Interviewer: The target is a DNA methylase from Bosea, possibly just one domain of it: MSEAHRSRSWGSFSAPFIHELADRLTGLRVLEVFAGNGLLAALLKECDVTVTATSVLSGQDWHEHGLLHPVEKLRAREAVERHGSQHDVLLMSWPPANEAAADAAIAWGCERPIIFIGEITDASRGFAGLGGCASDLFFAITRIDREFAAYRGRGSLDRAVEMHLDAGLLGNARADAR

The starting minibinder is: MEEERERRDREMDEILEEMEEIGYSTGESDDSYEEFERLVRRYLSLLRESREEEREEELARRRR

Predicted structure:
């Protein structure tokens, strides 16, 4: 039962949250990975935020019926490698529960912010979540700088945060893996 | 004016709840997608109205 079916991978995109997010992103070049059918990009566009949206288009988000915003088919690391130097913020919502988010963060680097929306888990405390996203490595190598106060997730672990890849934490993780 | 803004906010909350409810359905039919897309388009329209009101209020303030 830990693999409960999720028929879609959208965060809780209330108007107050979208306004707070758009205010943070105003004037910035936003690269979104794991964009699905483009819902978040479409919402931000209505608030005058331009988003370059990318996805592998494999989720259950109805992309086969059409996209809500242009989405380029790319894996997250590829999107960062091809487009990252032209953008200021990496945005991700509910990345798959695998290493793709960590790979993207490493390619993105430590200098520019990442905005993450999704379930934040900490395996070091023995938490066994029922549908986490990203990976233990991703959360081990990133540092949360702030939270978006207007975000109302579906539970206490579903949060919207601004973070950075941390060079020290990345170094520690690589040393431990040896 | 405040009552109209509150009604719009309430409608947007209701739309978001309906989108989530449809999204948890195990049957992804063309009818379900059509309803989902209609809700999204309405939500986007209301969001745009909210932004335009903020812009118009800001412009009016600068002209005073």
């Amino acid at each position: 039962m830990s693999e409960a079916h999720r028929s879609r991978s959208w965060g809780s995109f209330s108007a107050p949250f979208i306004h707070e997010l758009a205010d943070r992103l105003t004037g910035l070049r936003v690269l979104e990975v794991f964009a699905g059918n483009g819902l978040l990009a479409a919402l931000l566009k209505e608030c005058d935020v331009t988003v370059t949206a990318t996805s592998v288009l494999s989720g259950q988000d109805w992309h086969e019926h059409g996209l809500l915003h242009p989405v380029e088919k790319l894996r997250a690391r590829e999107a960062v490698e091809r487009h990252g130097s032209q953008h200021d913020v990496l945005l991700m919502s509910w990345p798959p529960a695998n290493e793709a988010a960590a790979d993207a963060a490493i390619a993105w680097g430590c200098e520019r912010p990442i905005i993450f929306i999704g379930e934040i888990t900490d395996a070091s405390r023995g938490f066994a979540g029922l549908g986490g996203c990203a990976s233990d490595l991703f959360f081990a190598i990133t540092r949360i700088d702030r939270e978006f106060a207007a975000y109302r997730g579906r539970g206490s672990l579903d949060r919207a945060v601004e973070m950075h890849l941390d060079a020290g934490l990345l170094g520690n993780a690589r040393a431990d893996a040896r | 004016m405040e009552e109209e803004r509150e009604r719009r906010d309430r409608e947007m909350d209701e739309i978001l709840e309906e989108m989530e409810e449809i999204g948890y359905s195990t049957g992804e039919s063309d009818d379900s997608y059509e309803e989902f897309e209609r809700l999204v388009r309405r939500y986007l329209s209301l969001l745009r109205e909210s932004r335009e009101e903020e812009r118009e209020e800001e412009l009016a303030r600068r002209r005073r």

Designer: All structures and outcomes here are computed predictions, not laboratory measurements.

Interviewer: What do Y33F and L44M do to the binder?

Designer: In the second helix, Tyr33 lies against the target's Trp62 and His65, and Leu44 against its Ala42, Leu43 and Glu46. Predicted binding is about the same. Phe33 keeps both partners and adds Gly66, while Met44 loses Leu43, so the tyrosine hydroxyl seems dispensable. The starting design remains our template, the best so far.

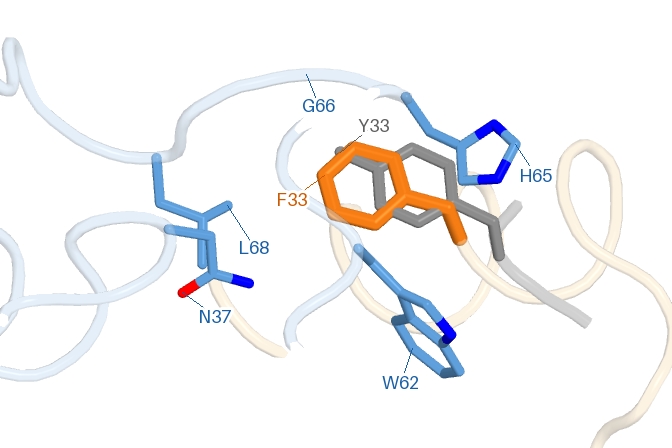
Y33F near the target's Trp62 and His65, with the old side chain gray, the new one orange and target residues blue. Dashes in these pictures mark polar contacts in a single prediction; the description keeps to bonds found in a majority of the models.

Interviewer: What about F36L with L47K?

Designer: Also in that helix, Phe36 meets the target's Trp10 and Trp62, and Leu47 nestles among its Ala15, Ile18, Leu43, Glu46 and Cys47. This mutant is predicted to bind far worse and is dropped. No reliable pose emerges, but losing an aromatic ring and putting a charge in a largely hydrophobic pocket could both hurt.

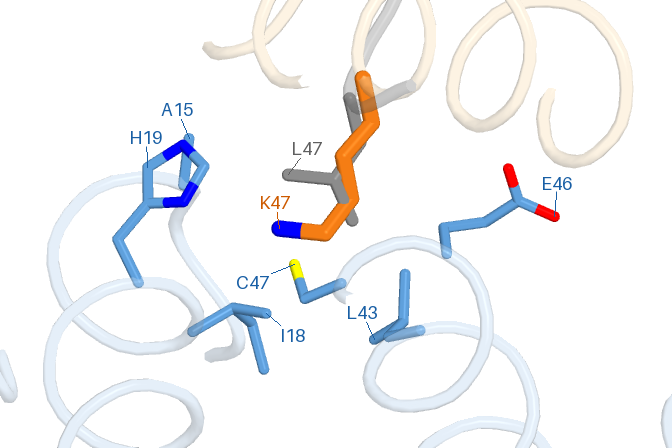
L47K, overlaid on the template's pose, among the target's Ala15, Ile18, Leu43 and Cys47.

Interviewer: And G27D with E54H?

Designer: Neither Gly27, in the binder's loop, nor Glu54, in its second helix, has a lasting contact. The pair is predicted to improve binding and enters the template. Asp27 only grazes the target's Trp62, whereas His54 rests against its His19 and hydrogen-bonds to its Asp23. Removing a negative charge near Asp23 may help, though neither change is isolated.

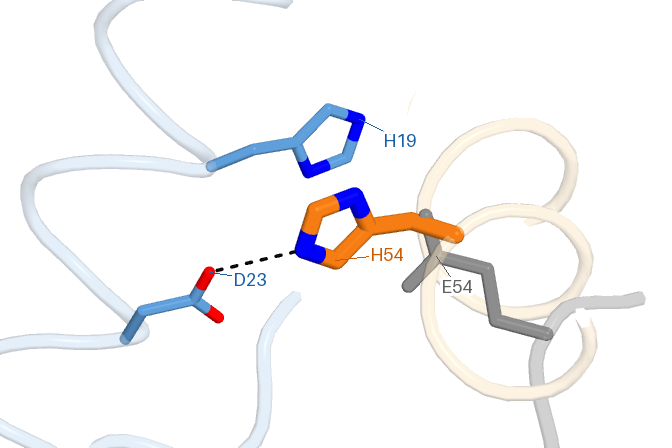
E54H beside the target's His19 and Asp23.

Interviewer: How do E20Y and Y43L fare?

Designer: Glu20, in the first helix, forms a salt bridge with the target's Arg154. Tyr43, in the second, touches the target's Leu43 and hydrogen-bonds to its backbone at Phe13 and Ala15. The predicted effect is negative, so the template stands. Tyr20 contacts Gly11, Ser12 and Arg154 without pairing charges, and leucine has no hydroxyl for those backbone bonds. Either loss could matter.

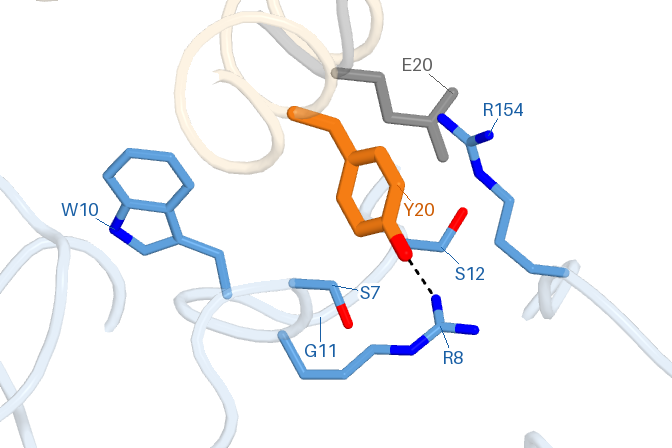
E20Y near the target's Gly11, Ser12 and Arg154.

Interviewer: What happens with E28S and D30P?

Designer: Glu28, in the loop, sits near the target's like-charged Glu64, and Asp30, early in the second helix, brushes its His65. Predicted binding hardly moves, and neither is kept. Ser28 skims Trp62 and His65, and Pro30 skims His65, so both positions appear peripheral in this template.

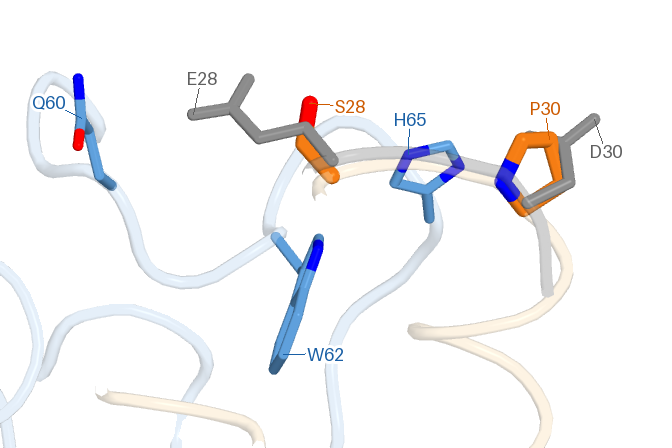
E28S and D30P near the target's Trp62 and His65.

Interviewer: And M12I with I22H?

Designer: In the first helix, Met12 touches the target's Ala15, and Ile22 its Trp62. The mutant is predicted to bind more weakly and is set aside. Ile12 still reaches Ala15, but His22 makes little contact with Trp62, perhaps because a polar ring covers it less well than isoleucine.

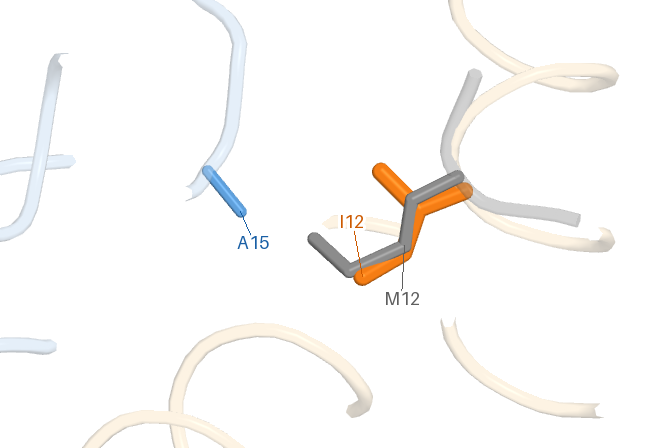
M12I beside the target's Ala15.

Interviewer: What comes of E20D and R51Y?

Designer: Glu20 pairs with the target's Arg154. Arg51, in the second helix, contacts the target's His19 and Cys47 and forms a salt bridge with its Asp23. This mutant is predicted to bind more tightly and becomes the template. Asp20 pairs with both Arg6 and Arg154, while Tyr51 lies against His19, Cys47 and Asp48 and hydrogen-bonds to the Cys47 backbone. The binder's Gly23 and Ser25 also gain bonds to the target's Ser7. Better charge pairing and ring packing may each contribute.

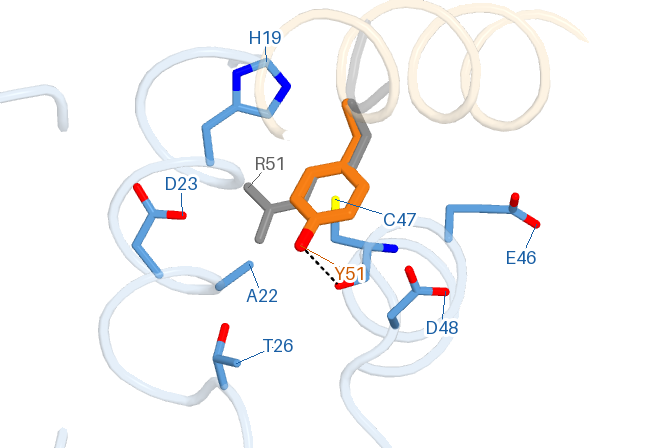
R51Y among the target's His19, Asp23, Cys47 and Asp48.

Interviewer: Where do F36M and Y43N lead?

Designer: Phe36 now touches the target's Trp10, Trp62 and Leu68, and Tyr43 bonds to its backbone. The changes are predicted to impair binding severely, so both are discarded. Met36 retains only Trp10, and Asn43 hardly reaches the target's Leu43. Asparagine can hydrogen-bond, but is probably too short to stand in for tyrosine.

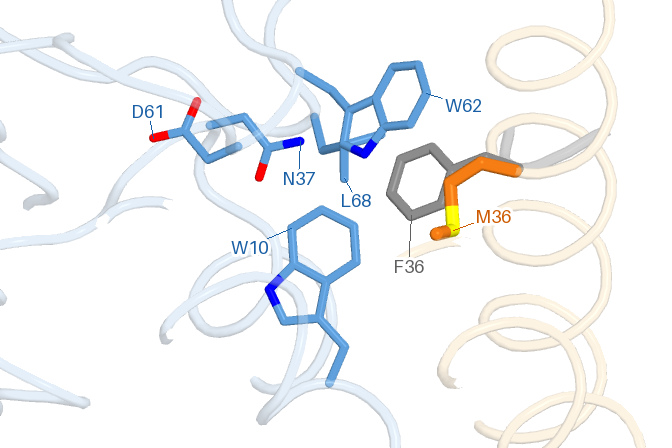
F36M near the target's Trp10, Trp62 and Leu68.

Interviewer: What about D20Y with Y51L?

Designer: Asp20 holds the target's Arg6 and Arg154, and Tyr51 spans its His19, Cys47 and Asp48. The mutant is predicted to bind worse, and the template stays. Tyr20 trades the salt bridges for contact with Trp10 and bonds to the target's backbone. Leu51 keeps His19 and Cys47 but loses Asp48 and the bond to Cys47. Both mutants with Tyr20 suffer, hinting that an acid suits this basic patch.

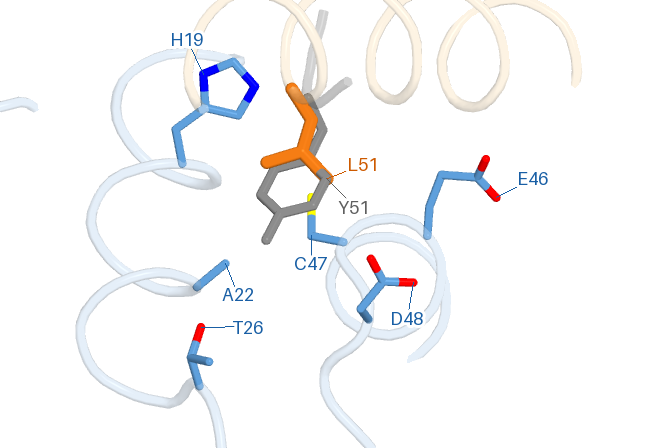
Y51L near the target's His19, Cys47 and Asp48.

Interviewer: And Y24N with F36I?

Designer: Tyr24, ending the first helix, leans on the target's Arg6, and Phe36 on its Trp10, Trp62 and Leu68. Here the predicted effect is negative, and neither is adopted. Asn24 only brushes Arg8 and Arg154, and Ile36 keeps the tryptophans but misses Leu68. An aliphatic side chain may fill this aromatic site less well.

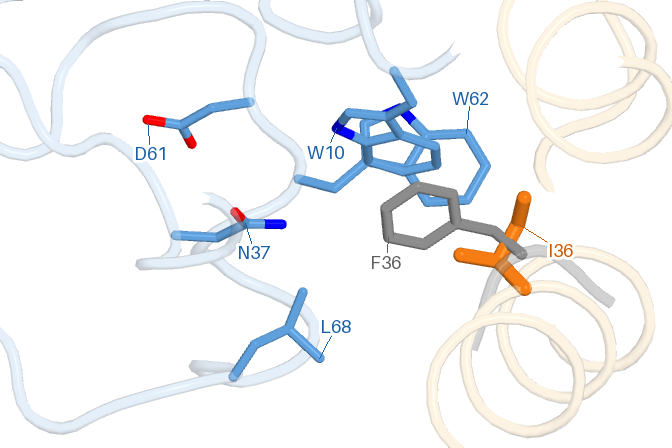
F36I near the target's Trp10, Trp62 and Leu68.

Interviewer: How about G23S and R48I?

Designer: Gly23, in the first helix, makes backbone hydrogen bonds with the target's Ser7 and Arg8. Arg48, in the second, contacts and hydrogen-bonds to the target's Glu46 and pairs with its Asp48. The mutant is predicted to bind more weakly, so we keep the template. Ser23 bonds to Trp10 instead, and Ile48 merely rests on Glu46. Serine may crowd the target's loop, or isoleucine may suit the acidic surface poorly.

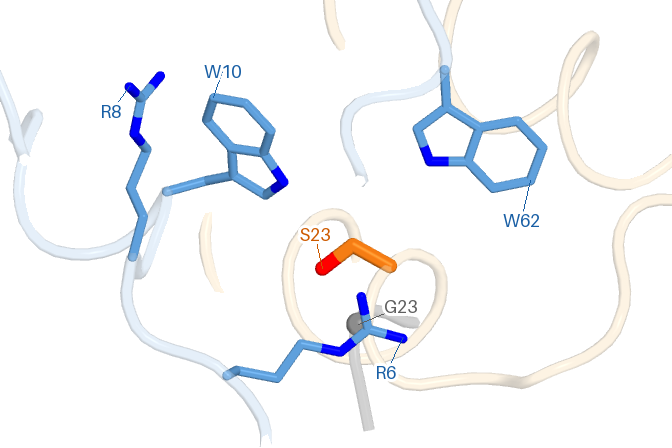
G23S near the target's Arg6, Arg8 and Trp10.

Interviewer: What do Y24D and R48K do?

Designer: Tyr24 touches the target's Arg6, and Arg48 its Glu46 and Asp48. Predicted binding is essentially level, leaving the template as it is. Asp24 gains a salt bridge with Arg154, while Lys48 scarcely reaches Glu46 and Gly23 loses its backbone bonds. The new bridge may offset the losses, or those contacts may matter little.

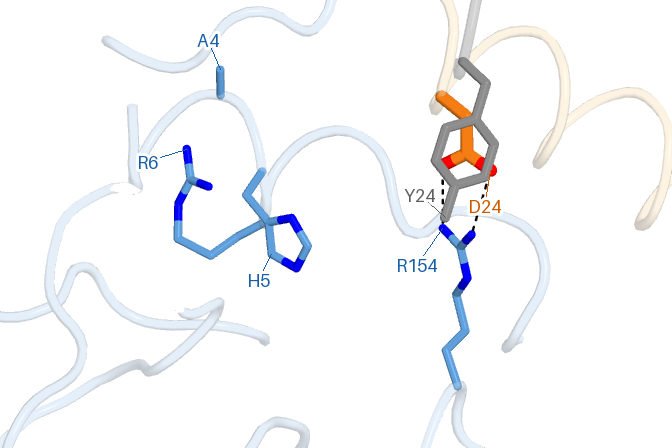
Y24D near the target's Arg6 and Arg154.

Interviewer: And T26H with S50T?

Designer: Thr26, in the loop, grazes the target's Ser7, and Ser50, in the second helix, hydrogen-bonds to its His19. No real difference is predicted, and neither carries forward. His26 makes only glancing contacts with His5, Arg6 and Ser7, and Thr50 preserves the bond, presumably through its own hydroxyl.

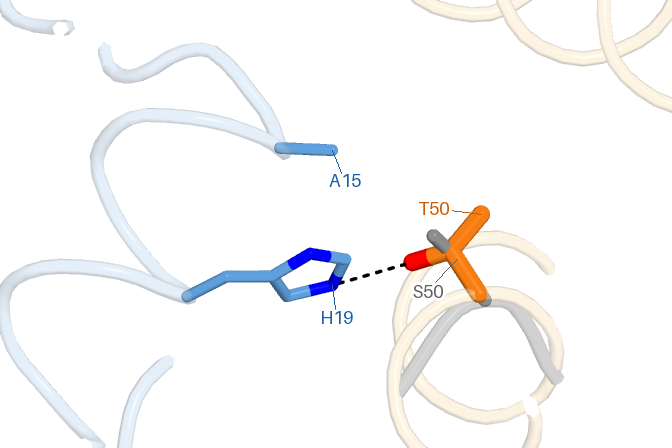
S50T near the target's Ala15 and His19.

Interviewer: What about S32D with H54L?

Designer: Ser32, in the second helix, touches the target's Trp62, and His54 its His19 and Asp23. The predicted effect is neutral, so the template holds. Asp32 still meets Trp62, and Leu54 keeps only His19. The hydrogen bond to Asp23 thus looks optional, and simply avoiding an acid at 54 may suffice.

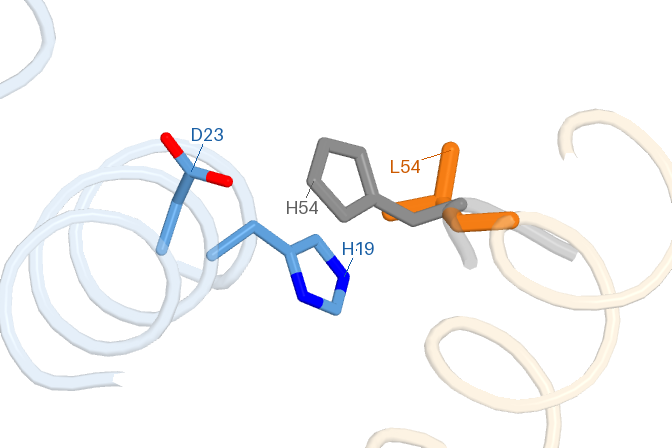
H54L beside the target's His19 and Asp23.

Interviewer: And L16D with L47V?

Designer: Leu16, in the first helix, lies on the target's Phe13 and Ser14, and Leu47 fills the pocket between its Ala15, Ile18, Leu43, Glu46 and Cys47. The pair is predicted to impair binding greatly and is rejected. Asp16 barely reaches its neighbors, and Val47 retains only the target's Leu43. Lost hydrophobic packing at either site is the likely cost.

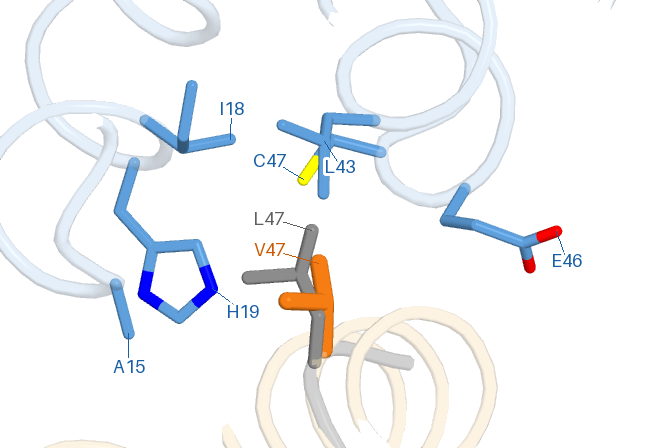
L47V among the target's Ala15, Ile18, Leu43 and Cys47.

Interviewer: Which design is best overall?

Designer: The template carrying E20D, G27D, R51Y and E54H, which is predicted to bind far better than the start: MEEERERRDREMDEILEEMDEIGYSTDESDDSYEEFERLVRRYLSLLRESYEEHREEELARRRR

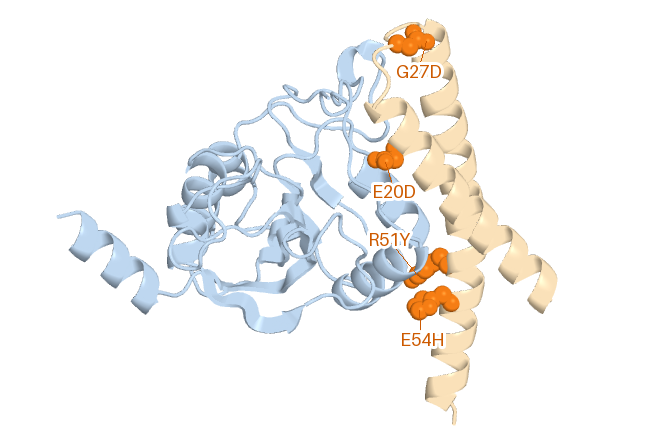
The final complex, with the target pale blue, the binder pale orange and the side chains that differ from the start as orange spheres.

Interviewer: What does this target want from a binder?

Designer: The changes come in pairs, so individual roles are inferred. The predictions favor a core of Phe36 against the target's Trp10, Trp62 and Leu68, Leu47 in the pocket by its Ile18, and Tyr43 reaching its backbone. The binder's hydrophobic Leu16 and Ile22 appear to support that core.

Around it, they favor aspartate at binder position 20 facing Arg6 and Arg154, tyrosine at 51 by Cys47, and an uncharged residue at 54 near Asp23. Glycine at 23 and a basic residue at 48 are the cautious choices, while 26, 30, 32, 33, 44 and 50 tolerate the changes tried. Avoid shrinking the core side chains, putting charges at 16 or 47, or replacing the acid at 20 with tyrosine.